The target is a cytosolic fatty-acid binding protein domain from Tunicata.

Target sequence: MALAGKWKLDKNENFDEYMKKVGVGWVLRKAGATVSSTTEITQEGNGIRVNTQSTVKSANVLFVPGVEQDVTTMDGRKVKSTLNGDMNSFIIVEKWDGRETTLKWELVGEEVHLTLTCDEVVCKRTHKRC

Starting minibinder sequence: DNYLTEEELEEDIRILEAWMEKNPEFMRKYRAAMREVERINPELYKQFERELRHFFVQIIRENPNVSEELMMELLEILVKLFREENQ

Here is the predicted structure of the unmutated complex.
């Protein structure tokens, strides 16, 4: 139950600095700051599906926990992505070009928090059920 | 910094050009905007155009019936922001 559901972005802290750190180009950074997104998280068998949709871009990935997968991110990076955890809390690690970022999804109260970390830069995105 | 393969870049060009042929006011504004961006910052122009083209192509893919008006509004916003940061 915990993370299962449909979640709409409500608050977004330090996202531009995170995107710069990850290497997202100017256009996508400005566009990303202006559009809303919705993420649906569901359990499918032994996997966790994370499906993010927006007017601009979407990403829909079925993660098998512990298995490194080839994924193209919403910002276009081609990464090796590994999800660890379960429907109560999980962390996705993305690796590309000798670099790494982590995406931690967790339920805090009635909100879902996504913490994005790349080196010293931390971004917090807060979502409400919709 | 370029996350697109050569094939993906060529596909972006095909998709946007086909859409612009059916949306001539956007095409005119897009070309004028690219000339302005090149004048303001010629070193960033090629990267900016590549990114902007990909951005619009993704909108077309996600929203096949996207209006010319909306696309022109998005273009104007992004060019305005570019001007402000390069002033």
């Amino acid at each position: 139950m915990a993370l299962a559901g449909k979640w709409k972005l409500d608050k977004n802290e330090n996202f531009d600095e995170y995107m710069k750190k990850v290497g997202v180009g100017w256009v996508l950074r400005k566009a990303g700051a202006t559009v809303s997104s919705t993420t649906e998280i569901t359990q499918e068998g032994n996997g966790i599906r994370v499906n993010t949709q927006s007017t601009v871009k979407s990403a829909n990935v079925l993660f098998v926990p512990g298995v490194e997968q080839d994924v193209t991110t919403m910002d276009g990076r081609k990464v090796k992505s590994t999800l660890n955890g379960d429907m109560n809390s999980f962390i996705i690690v993305e690796k590309w070009d000798g670099r790494e970022t982590t995406l931690k999804w967790e339920l805090v109260g009635e909100e879902v928090h996504l913490t994005l970390t790349c080196d010293e830069v931390v971004c917090k995105r807060t979502h409400k059920r919709c | 910094d370029n996350y697109l393969t050569e094939e993906e870049l060529e596909e972006d060009i095909r998709i946007l050009e086909a859409w612009m042929e059916k949306n001539p006011e956007f095409m005119r504004k897009y070309r004028a905007a690219m000339r302005e961006v090149e004048r303001i910052n010629p070193e960033l122009y090629k990267q900016f155009e590549r990114e902007l083209r990909h951005f619009f192509v993704q909108i077309i893919r996600e929203n096949p019936n996207v209006s010319e008006e909306l696309m022109m509004e998005l273009l104007e916003i992004l060019v305005k922001l570019f001007r402000e940061e390069n002033q």

All structures and effects described here come from computational prediction, and none has been confirmed by experiment.

## Trial 1: Phe82Trp

In the Phe82Trp variant, the binder's predicted hold on the target is stronger. Position 82, in the binder's fourth helix, packs against target Trp26 with either side chain. The larger indole plausibly covers more of that aromatic partner, although binder Leu81 loses contact with target Lys30. This variant becomes the parent, the design on which further changes are made.

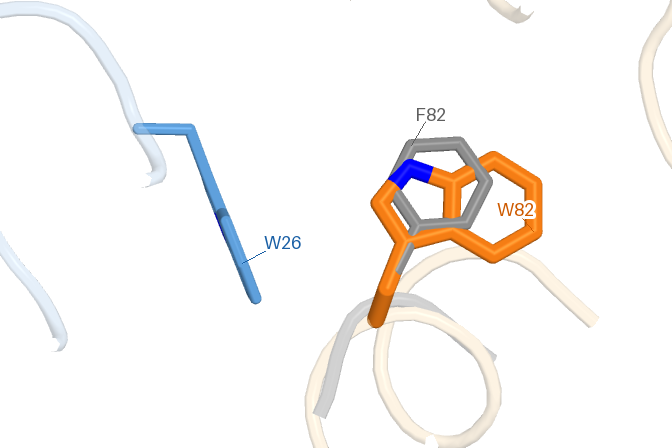
Phe82Trp beside target Trp26, with the old side chain in gray, the new one in orange and target residues in blue. Here and below, any dashes link polar atoms that lie close in one sampled model; the text follows the consensus of the predictions, so the two can differ.

## Trial 2: Ile59Trp

After Ile59Trp, modelled binding is reduced. In the binder's third helix, Ile59 only grazes target loop residues Thr55 and Val56, whereas tryptophan rests against both. The fuller contact does not explain the decline, and the parent keeps isoleucine.

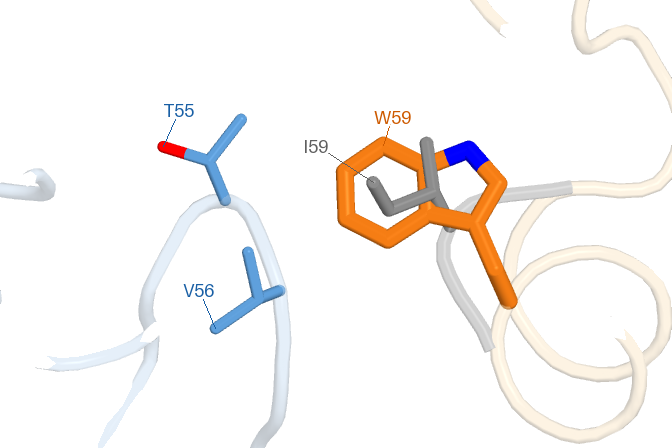
Ile59Trp with target Thr55 and Val56.

## Trial 3: Asn2Phe

Set against the parent, Asn2Phe is indistinguishable in predicted binding. Asn2, in the binder's N-terminal loop, has no lasting contact with the target, and phenylalanine merely brushes target Gly23 and Gly25. So glancing a touch probably buries little of the ring. The change is dropped.

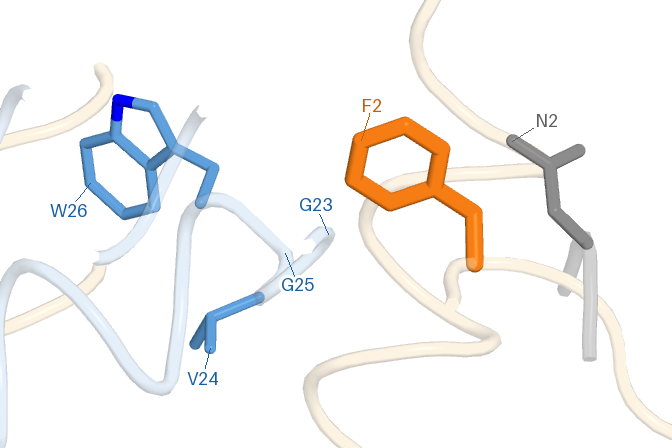
Asn2Phe near target Gly23, Val24, Gly25 and Trp26, with the old binder overlaid on the new pose.

## Trial 4: Ile15Val

If Ile15Val is introduced, binding is expected to stay about the same. This change trims a methyl group from the binder's first helix, where neither side chain holds a contact with the target. The parent stays as it is.

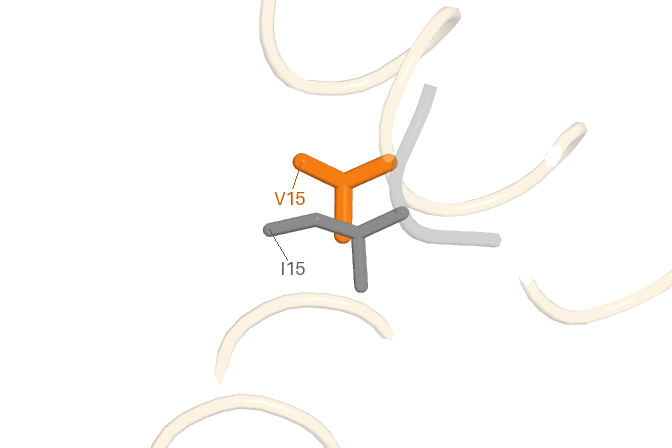
Ile15Val, with no target residue near enough to draw.

## Trial 5: Ile15Val/Leu44Ala/Gln58Ser

The binder with Ile15Val/Leu44Ala/Gln58Ser is predicted to bind more tightly than the parent. Positions 15 and 44 make no stable target contact before or after. Position 58, which shares the third helix with 44, packs against target Lys57 as either glutamine or serine.

All three side chains shrink, which might let the helices settle differently, but the contacts offer no clear explanation. Ile15Val was neutral alone, and no single change can take the credit. All three are carried forward.

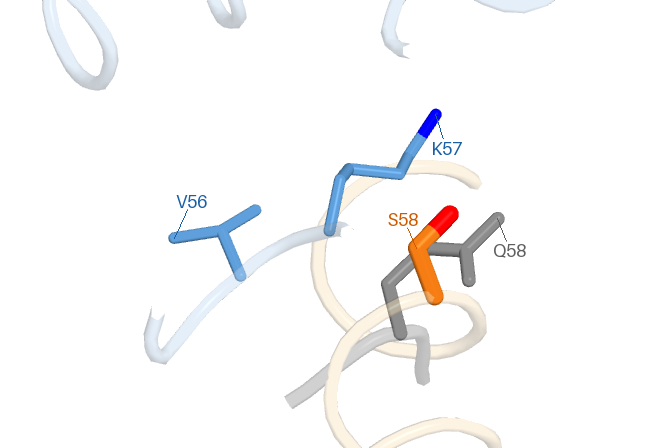
Gln58Ser with target Val56 and Lys57.

## Trial 6: Ile59Trp

With Ile59Trp made in this new parent, the computed hold on the target is stronger. Isoleucine packs against target Val56; tryptophan keeps that contact and hydrogen-bonds to the backbone of target Thr55, while binder Asn63 gives up its own bond to that backbone. Binder Phe55 also reaches target Leu28, and binder Leu78 gains target Lys30 and Ala31.

The same change was unfavorable in trial 2. The intervening changes, perhaps including the smaller neighbor at 58, may allow the indole to sit where its NH can donate a hydrogen bond. A substitution's value depends on its surroundings. Trp59 is retained.

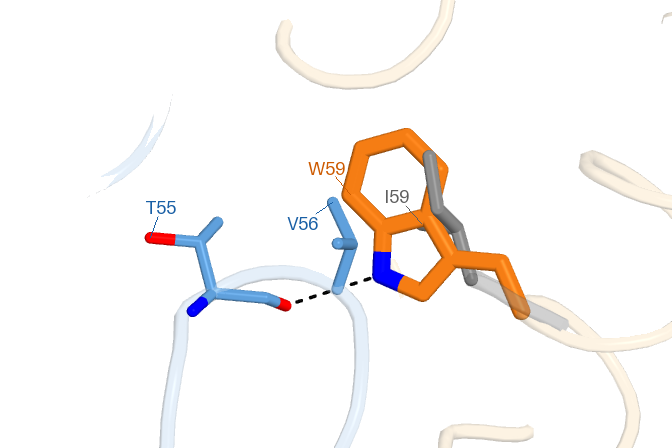
Ile59Trp alongside target Thr55 and Val56.

## Trial 7: Tyr3Glu/Glu51Arg/Leu74Lys

Predicted binding after Tyr3Glu/Glu51Arg/Leu74Lys is greatly reduced. Binder loop position 3 has no persistent target contact either way. Glu51, in the third helix, packs against target Gly25 and Val27 and hydrogen-bonds to the backbone of Trp26 and Val27; arginine keeps only the Val27 packing. In the fourth helix, Leu74 skims target Thr34 and Val56, while lysine hydrogen-bonds to Thr34.

Binder Leu52 and Phe55 also lose target Val27 and Leu28, respectively. New positive charges beside a largely nonpolar patch may be costly, but the three effects cannot be separated. None is kept.

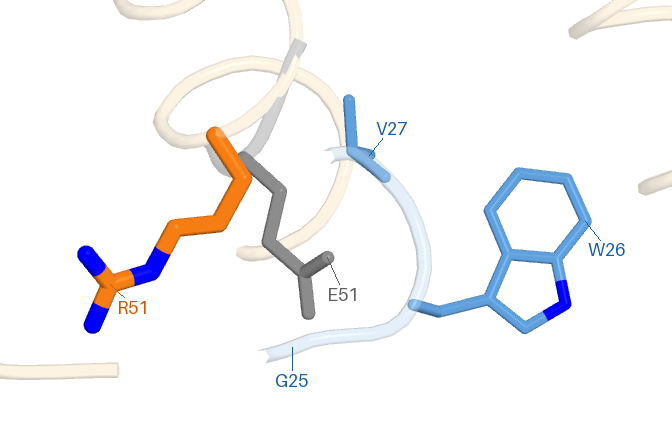
Glu51Arg with target Gly25, Trp26 and Val27.

## Trial 8: Val15Ile/Met27Lys/Trp82Phe

Compared with the parent, Val15Ile/Met27Lys/Trp82Phe is far inferior in modelled binding. Binder positions 15 and 27, in the first and second helices, form no regular target contacts, and position 82 still packs against target Trp26. Binder Glu8 gains a salt bridge to target Lys78, but Phe55 loses target Leu28, and Trp59 and Glu62 lose their hydrogen bonds to the target backbone.

Undoing trial 1 may contribute, as may a lysine disturbing the binder's own packing, but neither is isolated here. The parent stands.

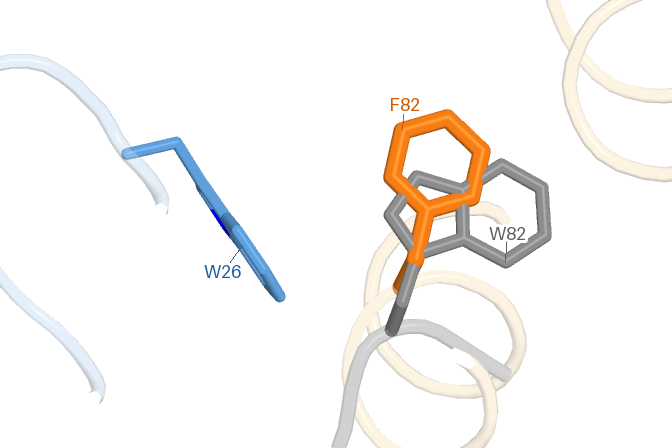
Trp82Phe beside target Trp26.

## Trial 9: Leu74Met

If Leu74Met is introduced, binding is predicted to improve. Leucine makes only marginal contact with target Thr34 and Val56, whereas methionine packs against Ala31 and Thr34 on the target helix. Its longer, unbranched chain probably reaches a surface that leucine fits poorly, without bringing a charge. Met74 joins the parent.

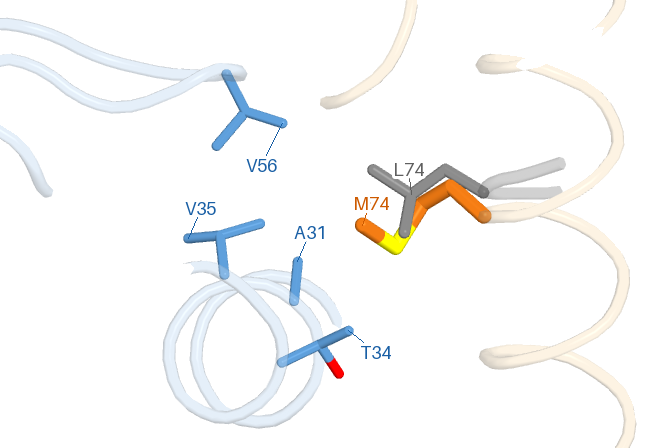
Leu74Met with target Ala31, Thr34, Val35 and Val56.

## Trial 10: Glu51Ala

The binder with Glu51Ala is expected to bind about as tightly as the parent. Alanine still packs against target Val27, but gives up the Gly25 contact and the hydrogen bonds to the backbone of Trp26 and Val27. Those bonds apparently add little net benefit, perhaps because they only replace bonds to water. Glu51 stays.

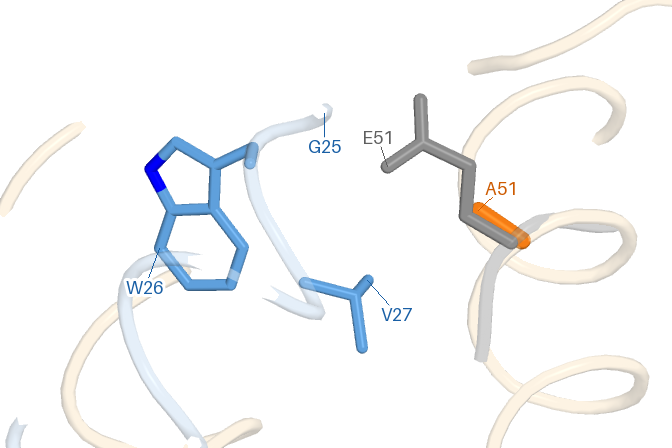
Glu51Ala with target Gly25, Trp26 and Val27.

## Trial 11: Glu62Lys

In the Glu62Lys variant, the predicted grip on the target is weaker. Glu62, in the binder's third helix, packs against target Lys57, forms a salt bridge with it and hydrogen-bonds to the backbone of Ser58. Lysine instead bonds to target Gln53 and the backbone of Ser54 and Lys57, and leans on Val56.

These new contacts seem not to repay the lost charge pairing. Binder Phe55, Trp59 and Met74 each lose an interaction too. The change is discarded.

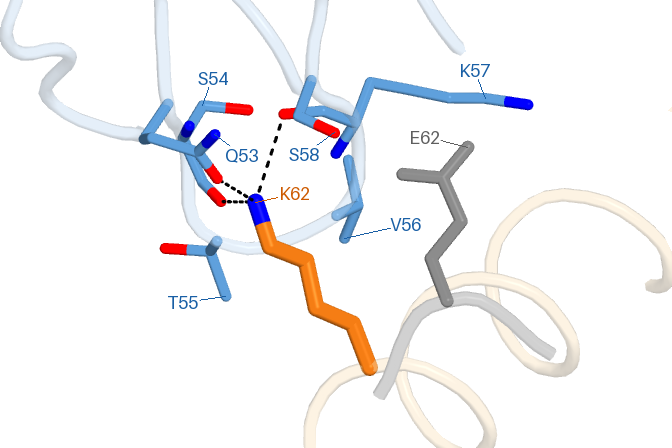
Glu62Lys with target residues Gln53 through Ser58.

## Trial 12: Leu78Phe

Computed binding after Leu78Phe is sharply reduced. Leu78, in the binder's fourth helix, sits against target Lys30 and Ala31. Phenylalanine keeps both and adds Val27, but binder Phe55 loses target Leu28. The rigid ring may crowd a space that leucine already fills, upsetting nearby packing. Leu78 remains.

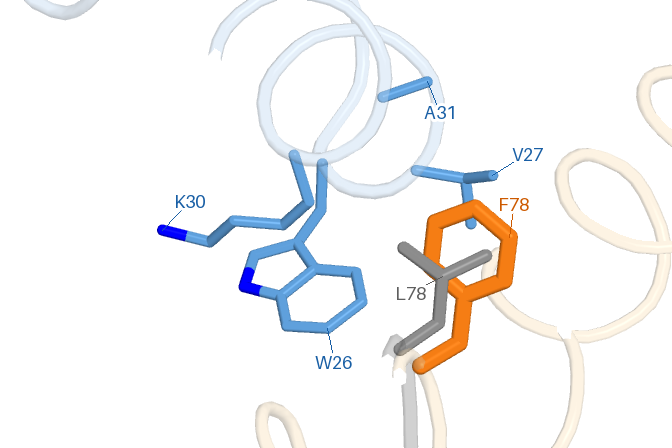
Leu78Phe with target Trp26, Val27, Lys30 and Ala31.

## Trial 13: Val37Ala

Set beside the parent, Val37Ala shows essentially the same predicted binding. Neither side chain at this position in the binder's second helix engages the target. Binder Asp1 picks up a contact with target Gly23, to no evident benefit. The change is not adopted.

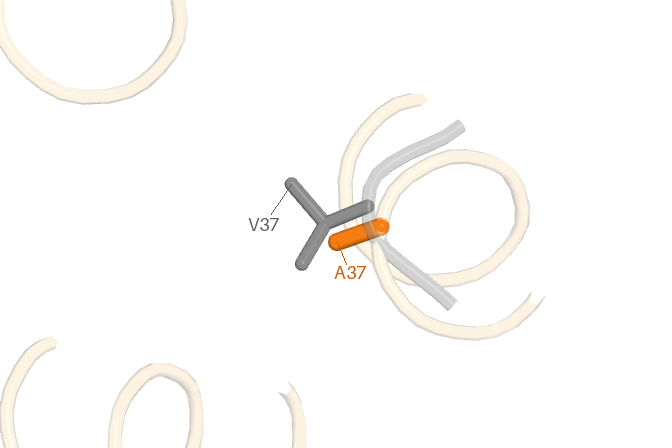
Val37Ala, with no target residue near enough to draw.

## Trial 14: Leu78Glu

If Leu78Glu is introduced, binding is predicted to weaken greatly. Leucine packs against target Lys30 and Ala31, but the glutamate variant cannot be placed reliably on the target, so its contacts are unknown. Although Lys30 might seem a natural partner for an acid, this site probably needs nonpolar packing and penalizes a buried charge. The parent is unchanged.

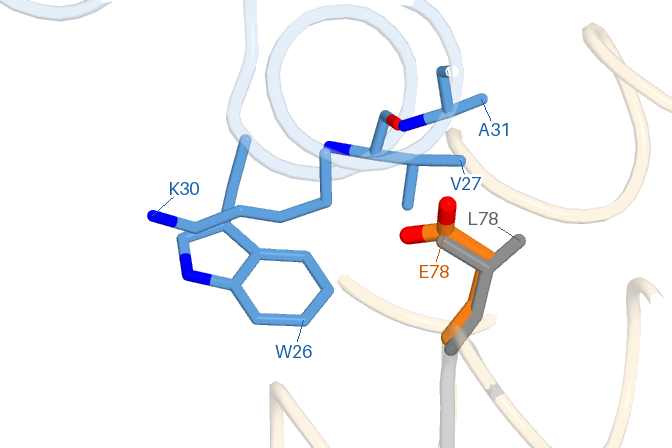
Leu78Glu near target Trp26, Val27, Lys30 and Ala31, with the variant overlaid on the parent's pose.

## Trial 15: Glu51Lys

The binder with Glu51Lys is expected to bind less tightly than the parent. Lysine loses glutamate's backbone hydrogen bonds and its contact with target Gly25, and scarcely reaches Val27. Alanine lost the same bonds without penalty, so the likelier causes are poorer packing or a positive charge near the start of the target helix. Glu51 is kept.

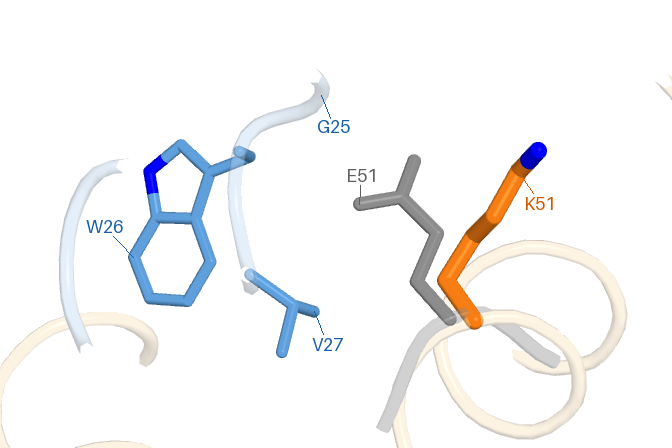
Glu51Lys with target Gly25, Trp26 and Val27.

## Trial 16: Glu62Arg

In the Glu62Arg variant, the modelled hold on the target is weaker. Arginine lies against target Lys57 and Ser58, but makes neither glutamate's salt bridge nor its backbone hydrogen bond. Lysine and arginine thus fare alike here, which suggests that target Lys57 favors an opposite charge. The parent keeps Glu62.

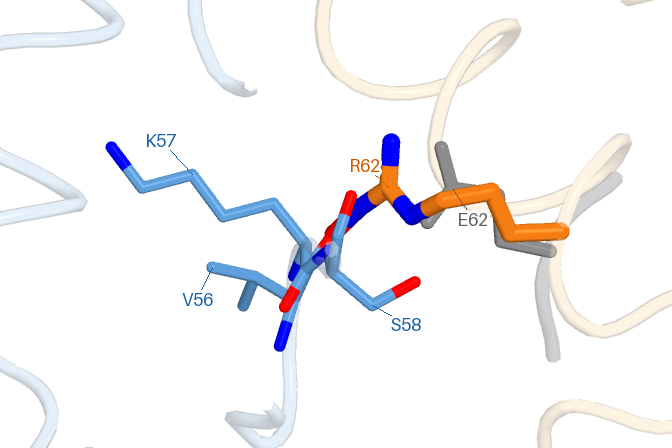
Glu62Arg with target Val56, Lys57 and Ser58.

## Trial 17: Glu51Asp

Predicted binding after Glu51Asp is about unchanged. The shorter acid packs against target Val27, without glutamate's Gly25 contact or backbone hydrogen bonds. It mirrors alanine, reinforcing the inference that those bonds are dispensable. The parent is retained.

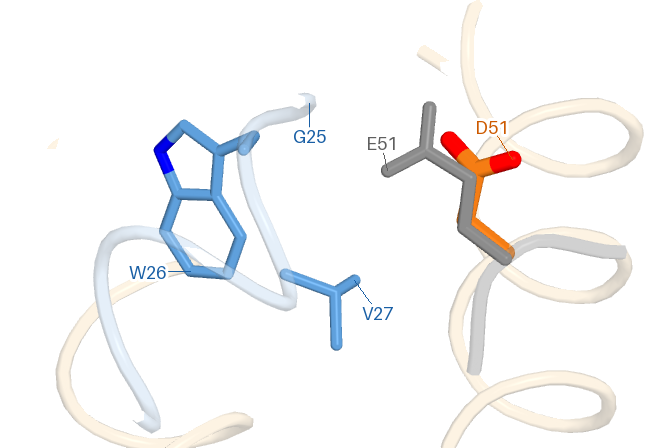
Glu51Asp with target Gly25, Trp26 and Val27.

## Trial 18: Trp59Ile

Against the parent, Trp59Ile is far inferior in predicted binding. Tryptophan packs against target Thr55 and Val56 and bonds to the Thr55 backbone, whereas isoleucine only grazes them and has no side-chain donor. Despite new contacts from binder Ser58 and Glu62, binder Phe55 loses target Leu28, Met74 loses Ala31, and Leu78 loses Lys30. In this background, the indole appears to help seat both binding helices. Trp59 stays.

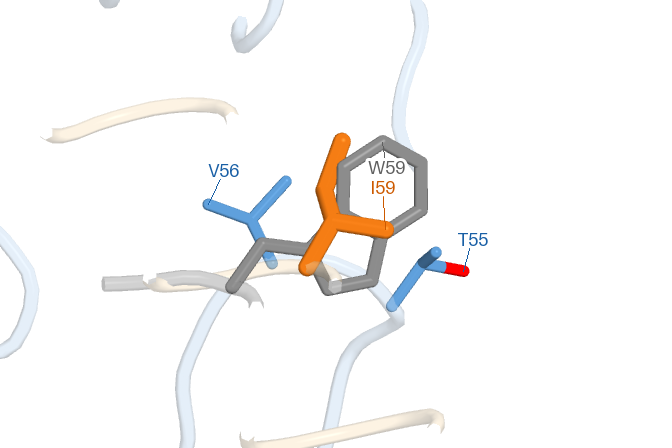
Trp59Ile with target Thr55 and Val56.

## The final design

The best design overall is the parent established in trial 9, carrying Ile15Val/Leu44Ala/Gln58Ser/Ile59Trp/Leu74Met/Phe82Trp. It is predicted to bind far better than the starting design, with a confidently modelled interface.

Final sequence: DNYLTEEELEEDIRVLEAWMEKNPEFMRKYRAAMREVERINPEAYKQFERELRHFFVSWIRENPNVSEELMMEMLEILVKLWREENQ

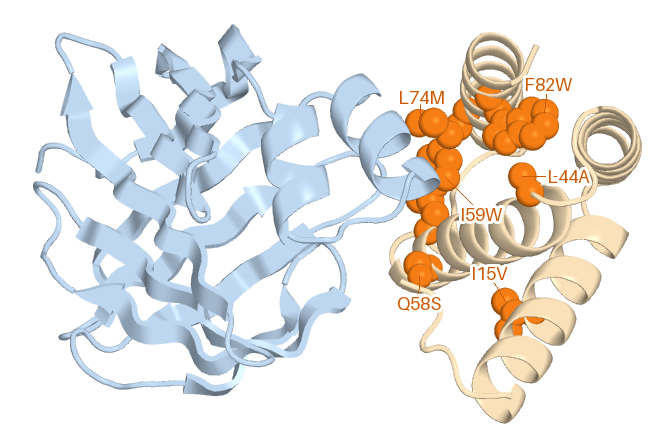
The final complex, with the target in pale blue, the binder in pale orange and side chains that differ from the start as orange spheres.

## What this target wants

The predictions favor a mostly nonpolar face, formed by the binder's third and fourth helices, covering the target helix from Trp26 to Thr34. Binder Phe48, Leu81, Trp82 and Glu85 surround target Trp26, with tryptophan preferred to phenylalanine at 82. Binder Leu52 and Phe55 cover target Val27, and Glu85 pairs with target Lys30. Positions 48, 52, 55, 81 and 85 were never varied, so their roles rest on modelled contacts alone.

Along the same target helix, the predictions favor flexible methionine at binder position 74 and leucine at 78, where both an aromatic ring and an acid are strongly disfavored. At the target loop from Thr55 to Lys57, they favor glutamate at 62 and tryptophan at 59, the latter only once Ile15Val/Leu44Ala/Gln58Ser is present. Position 51 accepts glutamate, aspartate or alanine.

The models argue against positive charge at 51 and 62, and against adding bulk or hydrogen bonds at the expense of the surrounding nonpolar packing.